Q: What is the target, and where does the binder sit?

A: It is a bacterial holo-[acyl-carrier-protein] synthase, which attaches a phosphopantetheine arm to acyl carrier protein. The binder, a nanobody, is modelled against a mostly helical surface of aromatic and basic side chains, along with a neighbouring loop. Nothing here is measured: every structure and effect is a computed prediction.

Q: These are the starting sequences, each numbered sequentially rather than by an antibody scheme.

Target: MIIGLGIDIVEIARLRATLQRSGQRFLDYVFTPAEQSAAPESERQRYAYFAARWAAKEALSKALGCGIGAKCAFKEIEVQNNELGKPDLALSGQAAATAAELGIKRLHLSLSHERDYACAVTIAEN

Nanobody: EVQLVESGGGLVQAGGSLRLSCVASGIMSDDYAVAWYRQPPGNERDWVATIYGELASYADSVKGRFTVSRDNAKNTLYLQMNSLEPEDTATYYCWDNYRKIWGQGTLVTVSS

Computed backbone of the complex, before any changes:
């Protein structure tokens, strides 16, 4: 049974502005070391890459019904690629506890981006 | 030690607007997320909006009507609430995600 659904769309330019202003501090606050090391070399592709992962974390927090905040922090959500190269979600810390309290057993993620925007959809199932 | 104090709540008619403020007694910066929550009477505390730098996110029920912003020079987080509905009646709280602290809340009552 689907018990949560979240969607987020982010303007890549806004993520770029935040990254340019805060630099490594932004990356370290939002993204895991694994997510950072997997990022593309091209600056254009890096902004889209991080924007999509930002959208994924926001979409996940909305699927949990709590947003990024007291029950779900950015780094407690990790976007990974599975064995087929498909993006997938791993939760830790309070975000994992929140998912468990809701009876969530499976998470689904889809990412997309184009020139100006990135988006993500997350579905939570029991 | 560090405290958050919300203000700007009150009684307003449906369709009206209010601007809430949350003043921190410590330094506020773009390096961590801050958020607004609300607790309707007899219900749990619900997420409203989160902001990090220029990146803001909103609960679906308020998107398009509410805008979160902050002024770091004043150590203040704002919530501009437009097109208010009776369902927006709640005590509104701010949350500092770095210090893990809540404010005391400000009551918003929207009459029909």
């Amino acid at each position: 049974m689907i018990i949560g659904l979240g969607i987020d769309i982010v303007e890549i330019a806004r993520l770029r502005a935040t990254l340019q202003r805060s630099g490594q501090r932004f990356l370290d606050y939002v993204f895991t070391p694994a997510e950072q090391s997997a990022a593309p070399e091209s600056e254009r592709q890096r902004y889209a890459y991080f924007a999509a992962r930002w959208a994924a974390k926001e979409a996940l927090s909305k699927a949990l019904g709590c947003g990024i905040g007291a029950k779900c922090a950015f780094k407690e959500i990790e976007v990974q690629n599975n064995e087929l190269g498909k993006p997938d979600l791993a939760l830790s810390g309070q975000a994992a506890a929140t998912a468990a309290e809701l009876g969530i057993k499976r998470l689904h993620l889809s990412l997309s981006h184009e020139r100006d925007y990135a988006c993500a959809v997350t579905i939570a199932e029991n | 030690e560090v405290q958050l104090v919300e203000s700007g709540g009150g009684l307003v008619q449906a369709g009206g607007s209010l601007r809430l403020s949350c003043v921190a007694s410590g330094i506020m910066s773009d390096d961590y997320a801050v958020a607004w929550y609300r607790q309707p009477p007899g219900n749990e505390r619900d997420w409203v909006a989160t902001i990090y730098g220029e990146l803001a996110s909103y609960a679906d029920s308020v998107k398009g009507r509410f805008t979160v912003s902050r002024d770091n020079a004043k150590n203040t987080l704002y919530l501009q609430m437009n097109s208010l509905e009776p369902e927006d009646t709640a005590t509104y709280y701010c949350w500092d995600n770095y210090r893990k602290i809540w404010g005391q809340g400000t009551l918003v009552t929207v009459s029909s």

What does D31S/Y32F/A33Y/L55W do to the nanobody?

A: In CDR1, Asp31 forms a salt bridge with the target's Arg25, while Tyr32 and Ala33 lie against its Tyr29. Leu55, in CDR2, nestles among target Arg14, Leu15, Thr18, Phe26 and Trp54. The result is a large predicted loss, with no reliable placement of the binder. The bulkier residues may crowd the site, but no single mutation can be blamed.

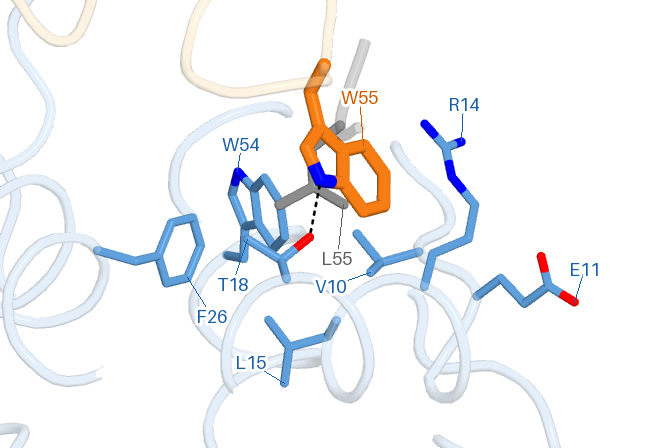
L55W near target Arg14, Leu15, Thr18, Phe26 and Trp54, with the old side chain gray, the new one orange and target residues blue. Here and below, any dashes link polar atoms that lie close in one sampled model; the text follows the consensus of the predictions, so the two can differ.

Q: What about D30Y/D31Q/N97D?

A: Asp30 grazes the target's Arg21, Asp31 pairs with Arg25, and Asn97 in CDR3 hydrogen-bonds to Tyr29. Predicted affinity is much lower, and the binding geometry becomes uncertain. Removing acids beside target arginines is a possible cause.

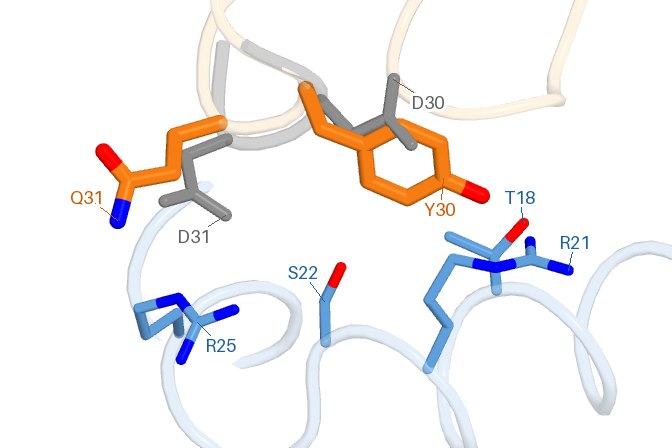
D31Q and D30Y, overlaid on the earlier pose, near target Thr18, Arg21, Ser22 and Arg25.

Q: And D31E/A33D/L55I?

A: This alters the partner of target Arg25, the alanine against Tyr29 and the leucine beside Phe26. Predicted affinity is about the same, so the parent sequence stays. The binder shifts: Glu31 loses Arg25, Asp33 hydrogen-bonds to Tyr29, and Ile55 meets Thr18, Phe26, Tyr29 and Trp54. New salt bridges, from binder Asp60 to target Lys62 and binder Lys63 to target Asp8, may offset the losses.

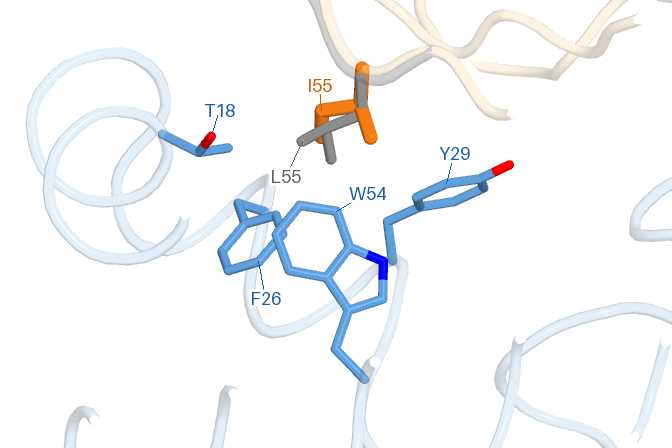
L55I, with the old binder overlaid on the new pose, near target Thr18, Phe26, Tyr29 and Trp54.

Q: How does D30E/E54D/N97D fare?

A: Asp30 only skims the target's Arg21, Glu54 in CDR2 forms a salt bridge with it, and Asn97 bonds to Tyr29. This design is a predicted gain and becomes the parent sequence. The longer Glu30 reaches Arg21, Asp54 makes a backbone hydrogen bond with Arg14, and Asp97 keeps the Tyr29 bond, though binder Leu55 loses some packing. The acids may now fit this basic helix better, but their contributions cannot be separated.

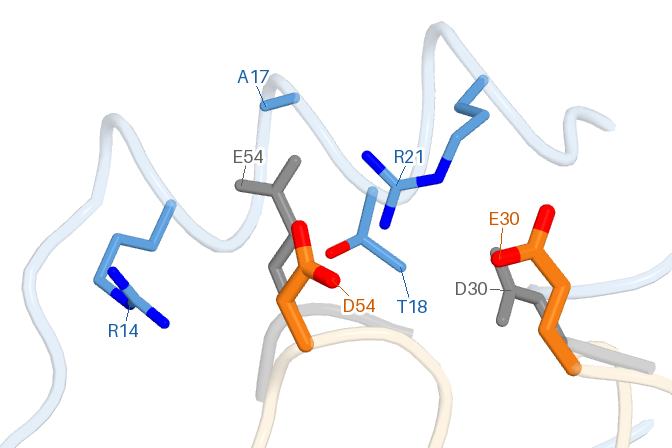
E54D and D30E near target Arg14, Ala17, Thr18 and Arg21.

Q: What happens with G53L?

A: Gly53, in CDR2, has no lasting contact with the target. Leucine is expected to help, and it is carried forward. It rests against the target's Thr18, while binder Tyr52 leaves Thr18 and gains target Val30 and Phe74. The added side chain probably fills empty space and steers its neighbour into the hydrophobic patch.

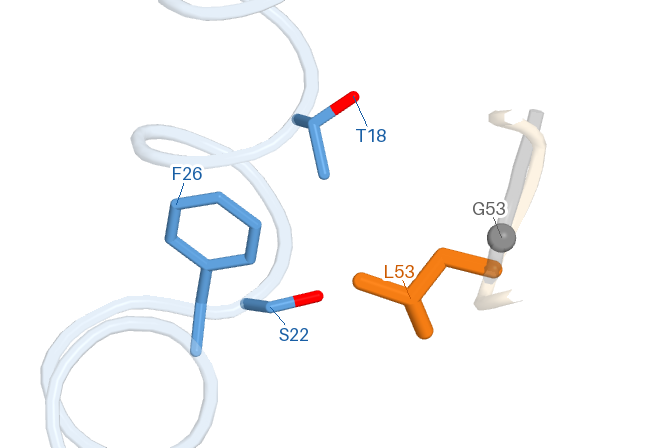
G53L near target Thr18, Ser22 and Phe26.

Q: And L53F at the same position?

A: Leu53 lies against the target's Thr18. Predicted affinity is essentially unchanged, so leucine stays. The ring reaches Ser22, Arg25, Phe26 and Tyr29, but binder Asp31, Ala33 and Tyr52 each give up some packing. The larger residue seems to trade contacts with its neighbours.

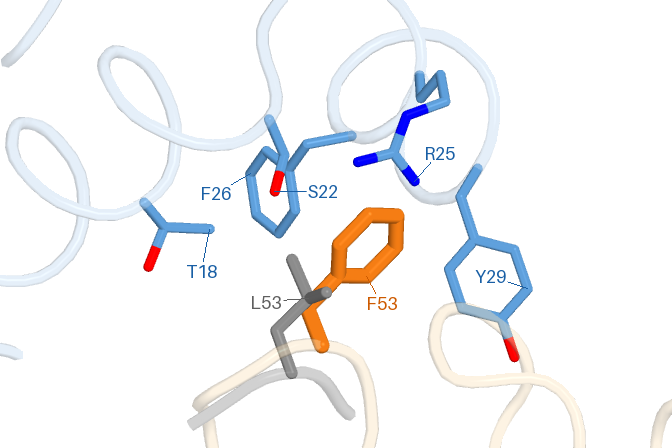
L53F near target Thr18, Ser22, Arg25, Phe26 and Tyr29.

Q: What does Y32L do?

A: Tyr32 leans on the target's Tyr29. The mutant is expected to be a much weaker binder. Leu32 fails to hold that contact, and binder Asp54 loses its backbone bond to target Arg14. A broad aromatic ring likely covers Tyr29 in a way leucine cannot, and may also support the CDR1 loop.

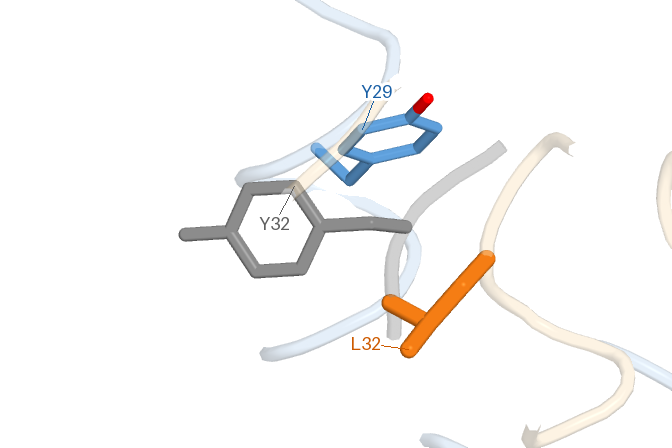
Y32L beside target Tyr29.

Q: What about D54Q?

A: In the parent sequence, Asp54 has a backbone bond with the target's Arg14, a hydrogen bond to Thr18 and a salt bridge with Arg21. Glutamine brings a large predicted loss. It keeps none of these, and binder Thr50 and Leu55 lose packing too. A longer, neutral side chain apparently cannot anchor CDR2 to this helix.

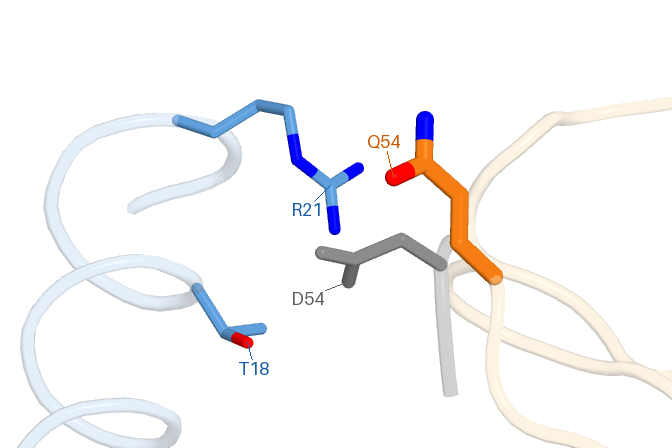
D54Q near target Thr18 and Arg21.

Q: How does D31A/L53Y/S57R/D97A compare?

A: Asp31 pairs with the target's Arg25, Leu53 touches Thr18, Ser57 in CDR2 brushes Glu58, and Asp97 bonds to Tyr29. Predicted affinity is far lower. Arg57 gains salt bridges with target Asp8 and Glu58 but sits near the like-charged Lys62, and Tyr53 meets Ser22 and Phe26. Neither alanine keeps the old polar contact, and binder Tyr52 slips off Phe26 and Val30. These costs may outweigh the new ion pairs.

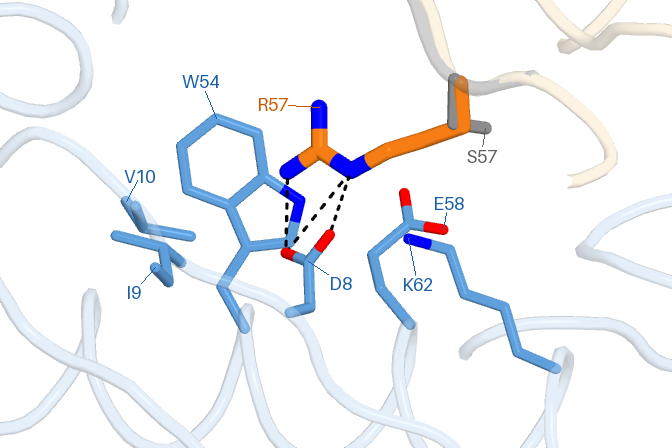
S57R near target Asp8, Trp54, Glu58 and Lys62.

Q: And Y52E?

A: Tyr52, in CDR2, is surrounded by the target's Phe26, Tyr29, Val30, Trp54 and Phe74. This mutation is expected to hurt badly. The binder adopts another pose, with Glu52 bonding to Thr18 and Arg21. Burying a charge is costly, which probably explains why glutamate abandons the hydrophobic pocket.

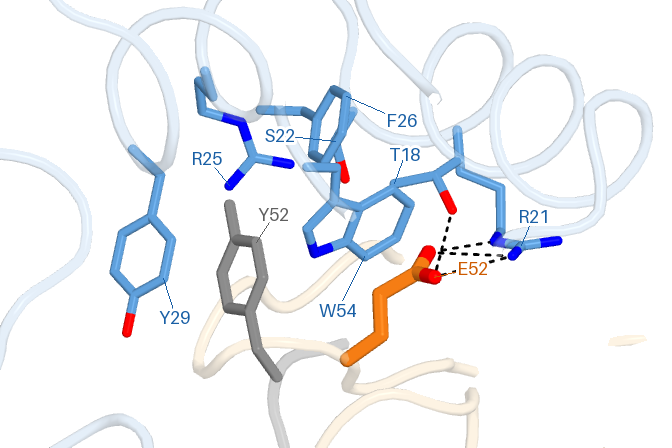
Y52E near target Thr18, Arg21, Phe26, Tyr29 and Trp54.

Q: What comes of E30R/A33V/D54N?

A: In the current parent sequence, Glu30 pairs with the target's Arg25, Ala33 touches Tyr29 and bonds to it through the backbone, and Asp54 engages Arg14, Thr18 and Arg21. The predicted loss is large. Val33 keeps Tyr29 and adds Phe74, but Arg30 finds no stable partner and Asn54 retains only the backbone bond to Arg14. Losing negative charge opposite the arginines is the likely cause, consistent with D54Q.

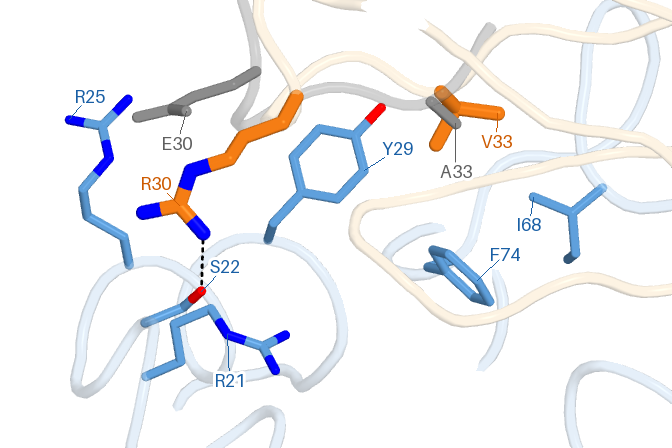
A33V and E30R near target Arg21, Arg25, Tyr29 and Phe74.

Q: What about D31L/T50S/Y52D/D97Y?

A: Asp31 pairs with the target's Arg25, Thr50 in CDR2 touches Ile68 and bonds to its backbone, Tyr52 fills the pocket, and Asp97 bonds to Tyr29. This design is expected to be a far weaker binder, and no trustworthy pose emerges. An acid at position 52 is a suspect, given Y52E, though the other mutations may contribute.

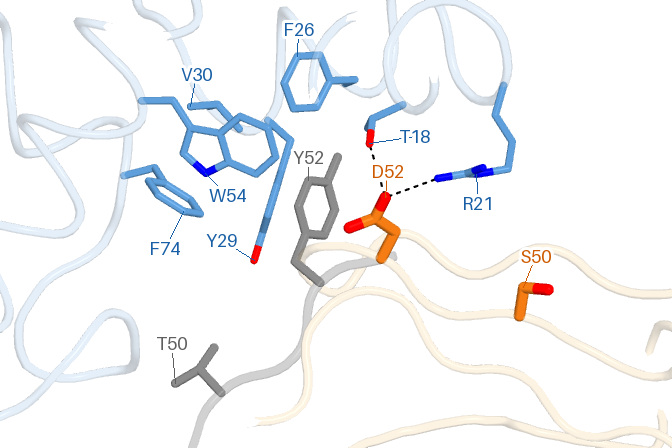
Y52D and T50S near target Phe26, Tyr29, Val30, Trp54 and Phe74.

Q: And D31L/T50Y/L55F/S57N?

A: Asp31 and Thr50 hold the target's Arg25 and Ile68, Leu55 lies against Thr18, Phe26 and Trp54, and Ser57 lightly touches Glu58. Predicted affinity is much lower. The binder's position is too uncertain for contacts to explain this, although rings at 50 and 55 may be too large.

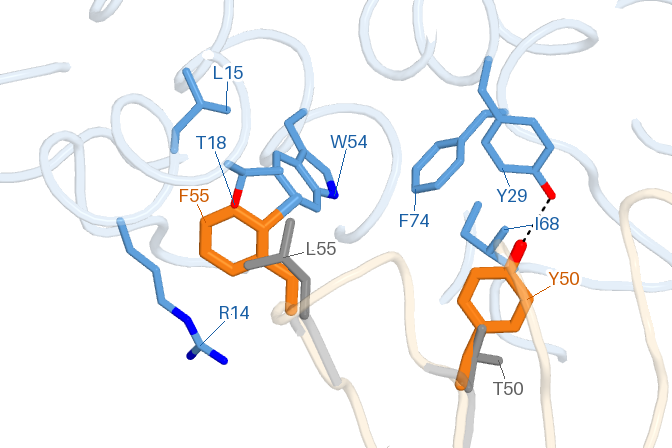
L55F and T50Y near target Arg14, Thr18, Tyr29, Trp54 and Ile68.

Q: What does S29D/D31N/Y52L/Y98L do?

A: Ser29 in CDR1 and Tyr98 in CDR3 have no persistent target contacts. Asp31 pairs with the target's Arg25, and Tyr52 occupies the pocket. Together the mutations give a predicted gain, making this the parent sequence. Asp29 takes over the Arg25 salt bridge, while Asn31 stays against Arg25 and hydrogen-bonds to Ser22. Leu52 keeps Phe26, Tyr29, Trp54 and Phe74, and binder Leu53 gains Ser22 and Phe26. Leu98 remains off the interface. Relocating the acid while keeping the pocket filled may explain the gain, but no mutation is isolated.

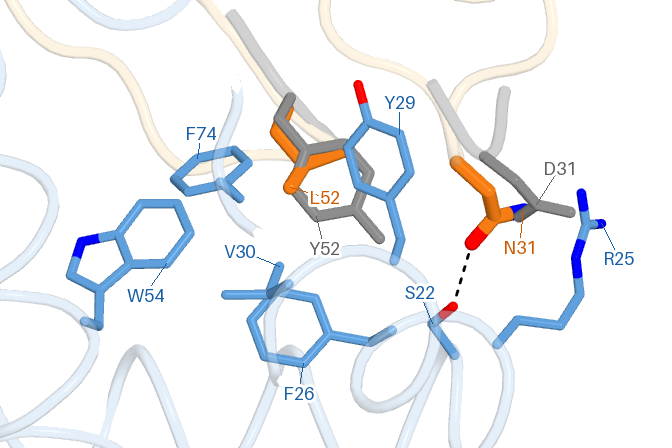
Y52L and D31N near target Ser22, Arg25, Phe26, Tyr29, Trp54 and Phe74.

Q: What about N31E?

A: Asn31 bonds to the target's Ser22 and rests against Arg25. There is no appreciable predicted change, so asparagine stays. Glu31 makes the same contacts without a salt bridge, perhaps because binder Asp29 already serves Arg25.

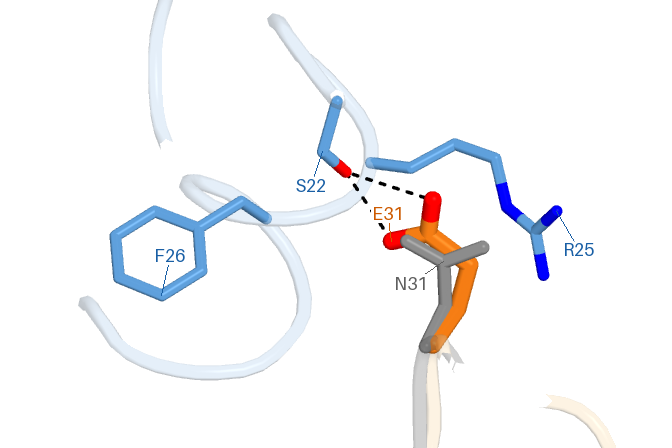
N31E near target Ser22, Arg25 and Phe26.

Q: And L52E?

A: Leu52 sits among the target's Phe26, Tyr29, Trp54 and Phe74. Glutamate is expected to hurt severely. As with Y52E, the pose changes and the acid turns to Thr18 and Arg21, again suggesting that the pocket needs a hydrophobic occupant.

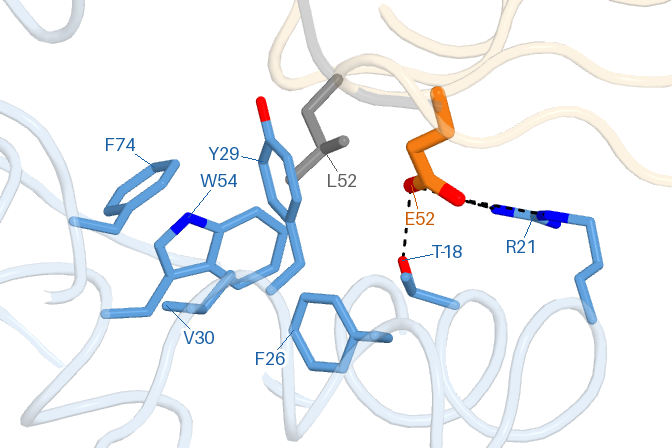
L52E near target Thr18, Arg21, Phe26, Tyr29, Trp54 and Phe74.

Q: Which design is best overall?

A: It is the one carrying S29D/D30E/D31N/Y52L/G53L/E54D/N97D/Y98L. Its predicted affinity is much higher than that of the starting nanobody, and its interface is modelled with confidence.

Final sequence: EVQLVESGGGLVQAGGSLRLSCVASGIMDENYAVAWYRQPPGNERDWVATILLDLASYADSVKGRFTVSRDNAKNTLYLQMNSLEPEDTATYYCWDDLRKIWGQGTLVTVSS

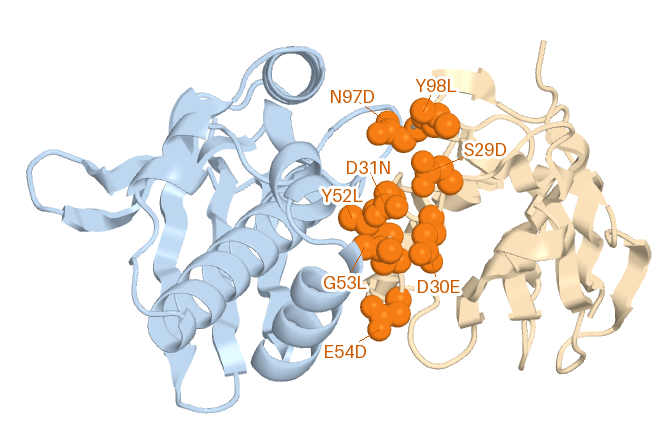
The final complex, with the target pale blue, the binder pale orange and side chains that differ from the start as orange spheres.

Q: What does this target want from a binder?

A: The predictions favor a hydrophobic CDR2 core edged with acids. Binder position 52 suits leucine or tyrosine, facing the target's Phe26, Tyr29, Trp54 and Phe74. Position 53 suits leucine or phenylalanine, and Leu55 completes the patch. Asp54 serves target Thr18 and Arg21, while an acid in CDR1, at position 29 in the best design, pairs with Arg25. With that acid present, position 31 accepts asparagine or glutamate.

Around the target's Tyr29, they favor keeping the aromatic Tyr32, with Ala33 and a hydrogen-bonding residue at 97 alongside. Binder Tyr37, Trp47, Thr50, Trp95 and Trp102 hold the target loop from Cys66 to Ala70, though none is varied alone.

They disfavor an acid at 52, leucine at 32 and a neutral amide at 54. Large rings at 33, 50 or 55 and arginine at 30 or 57 also warrant caution, but that evidence comes only from combined mutations.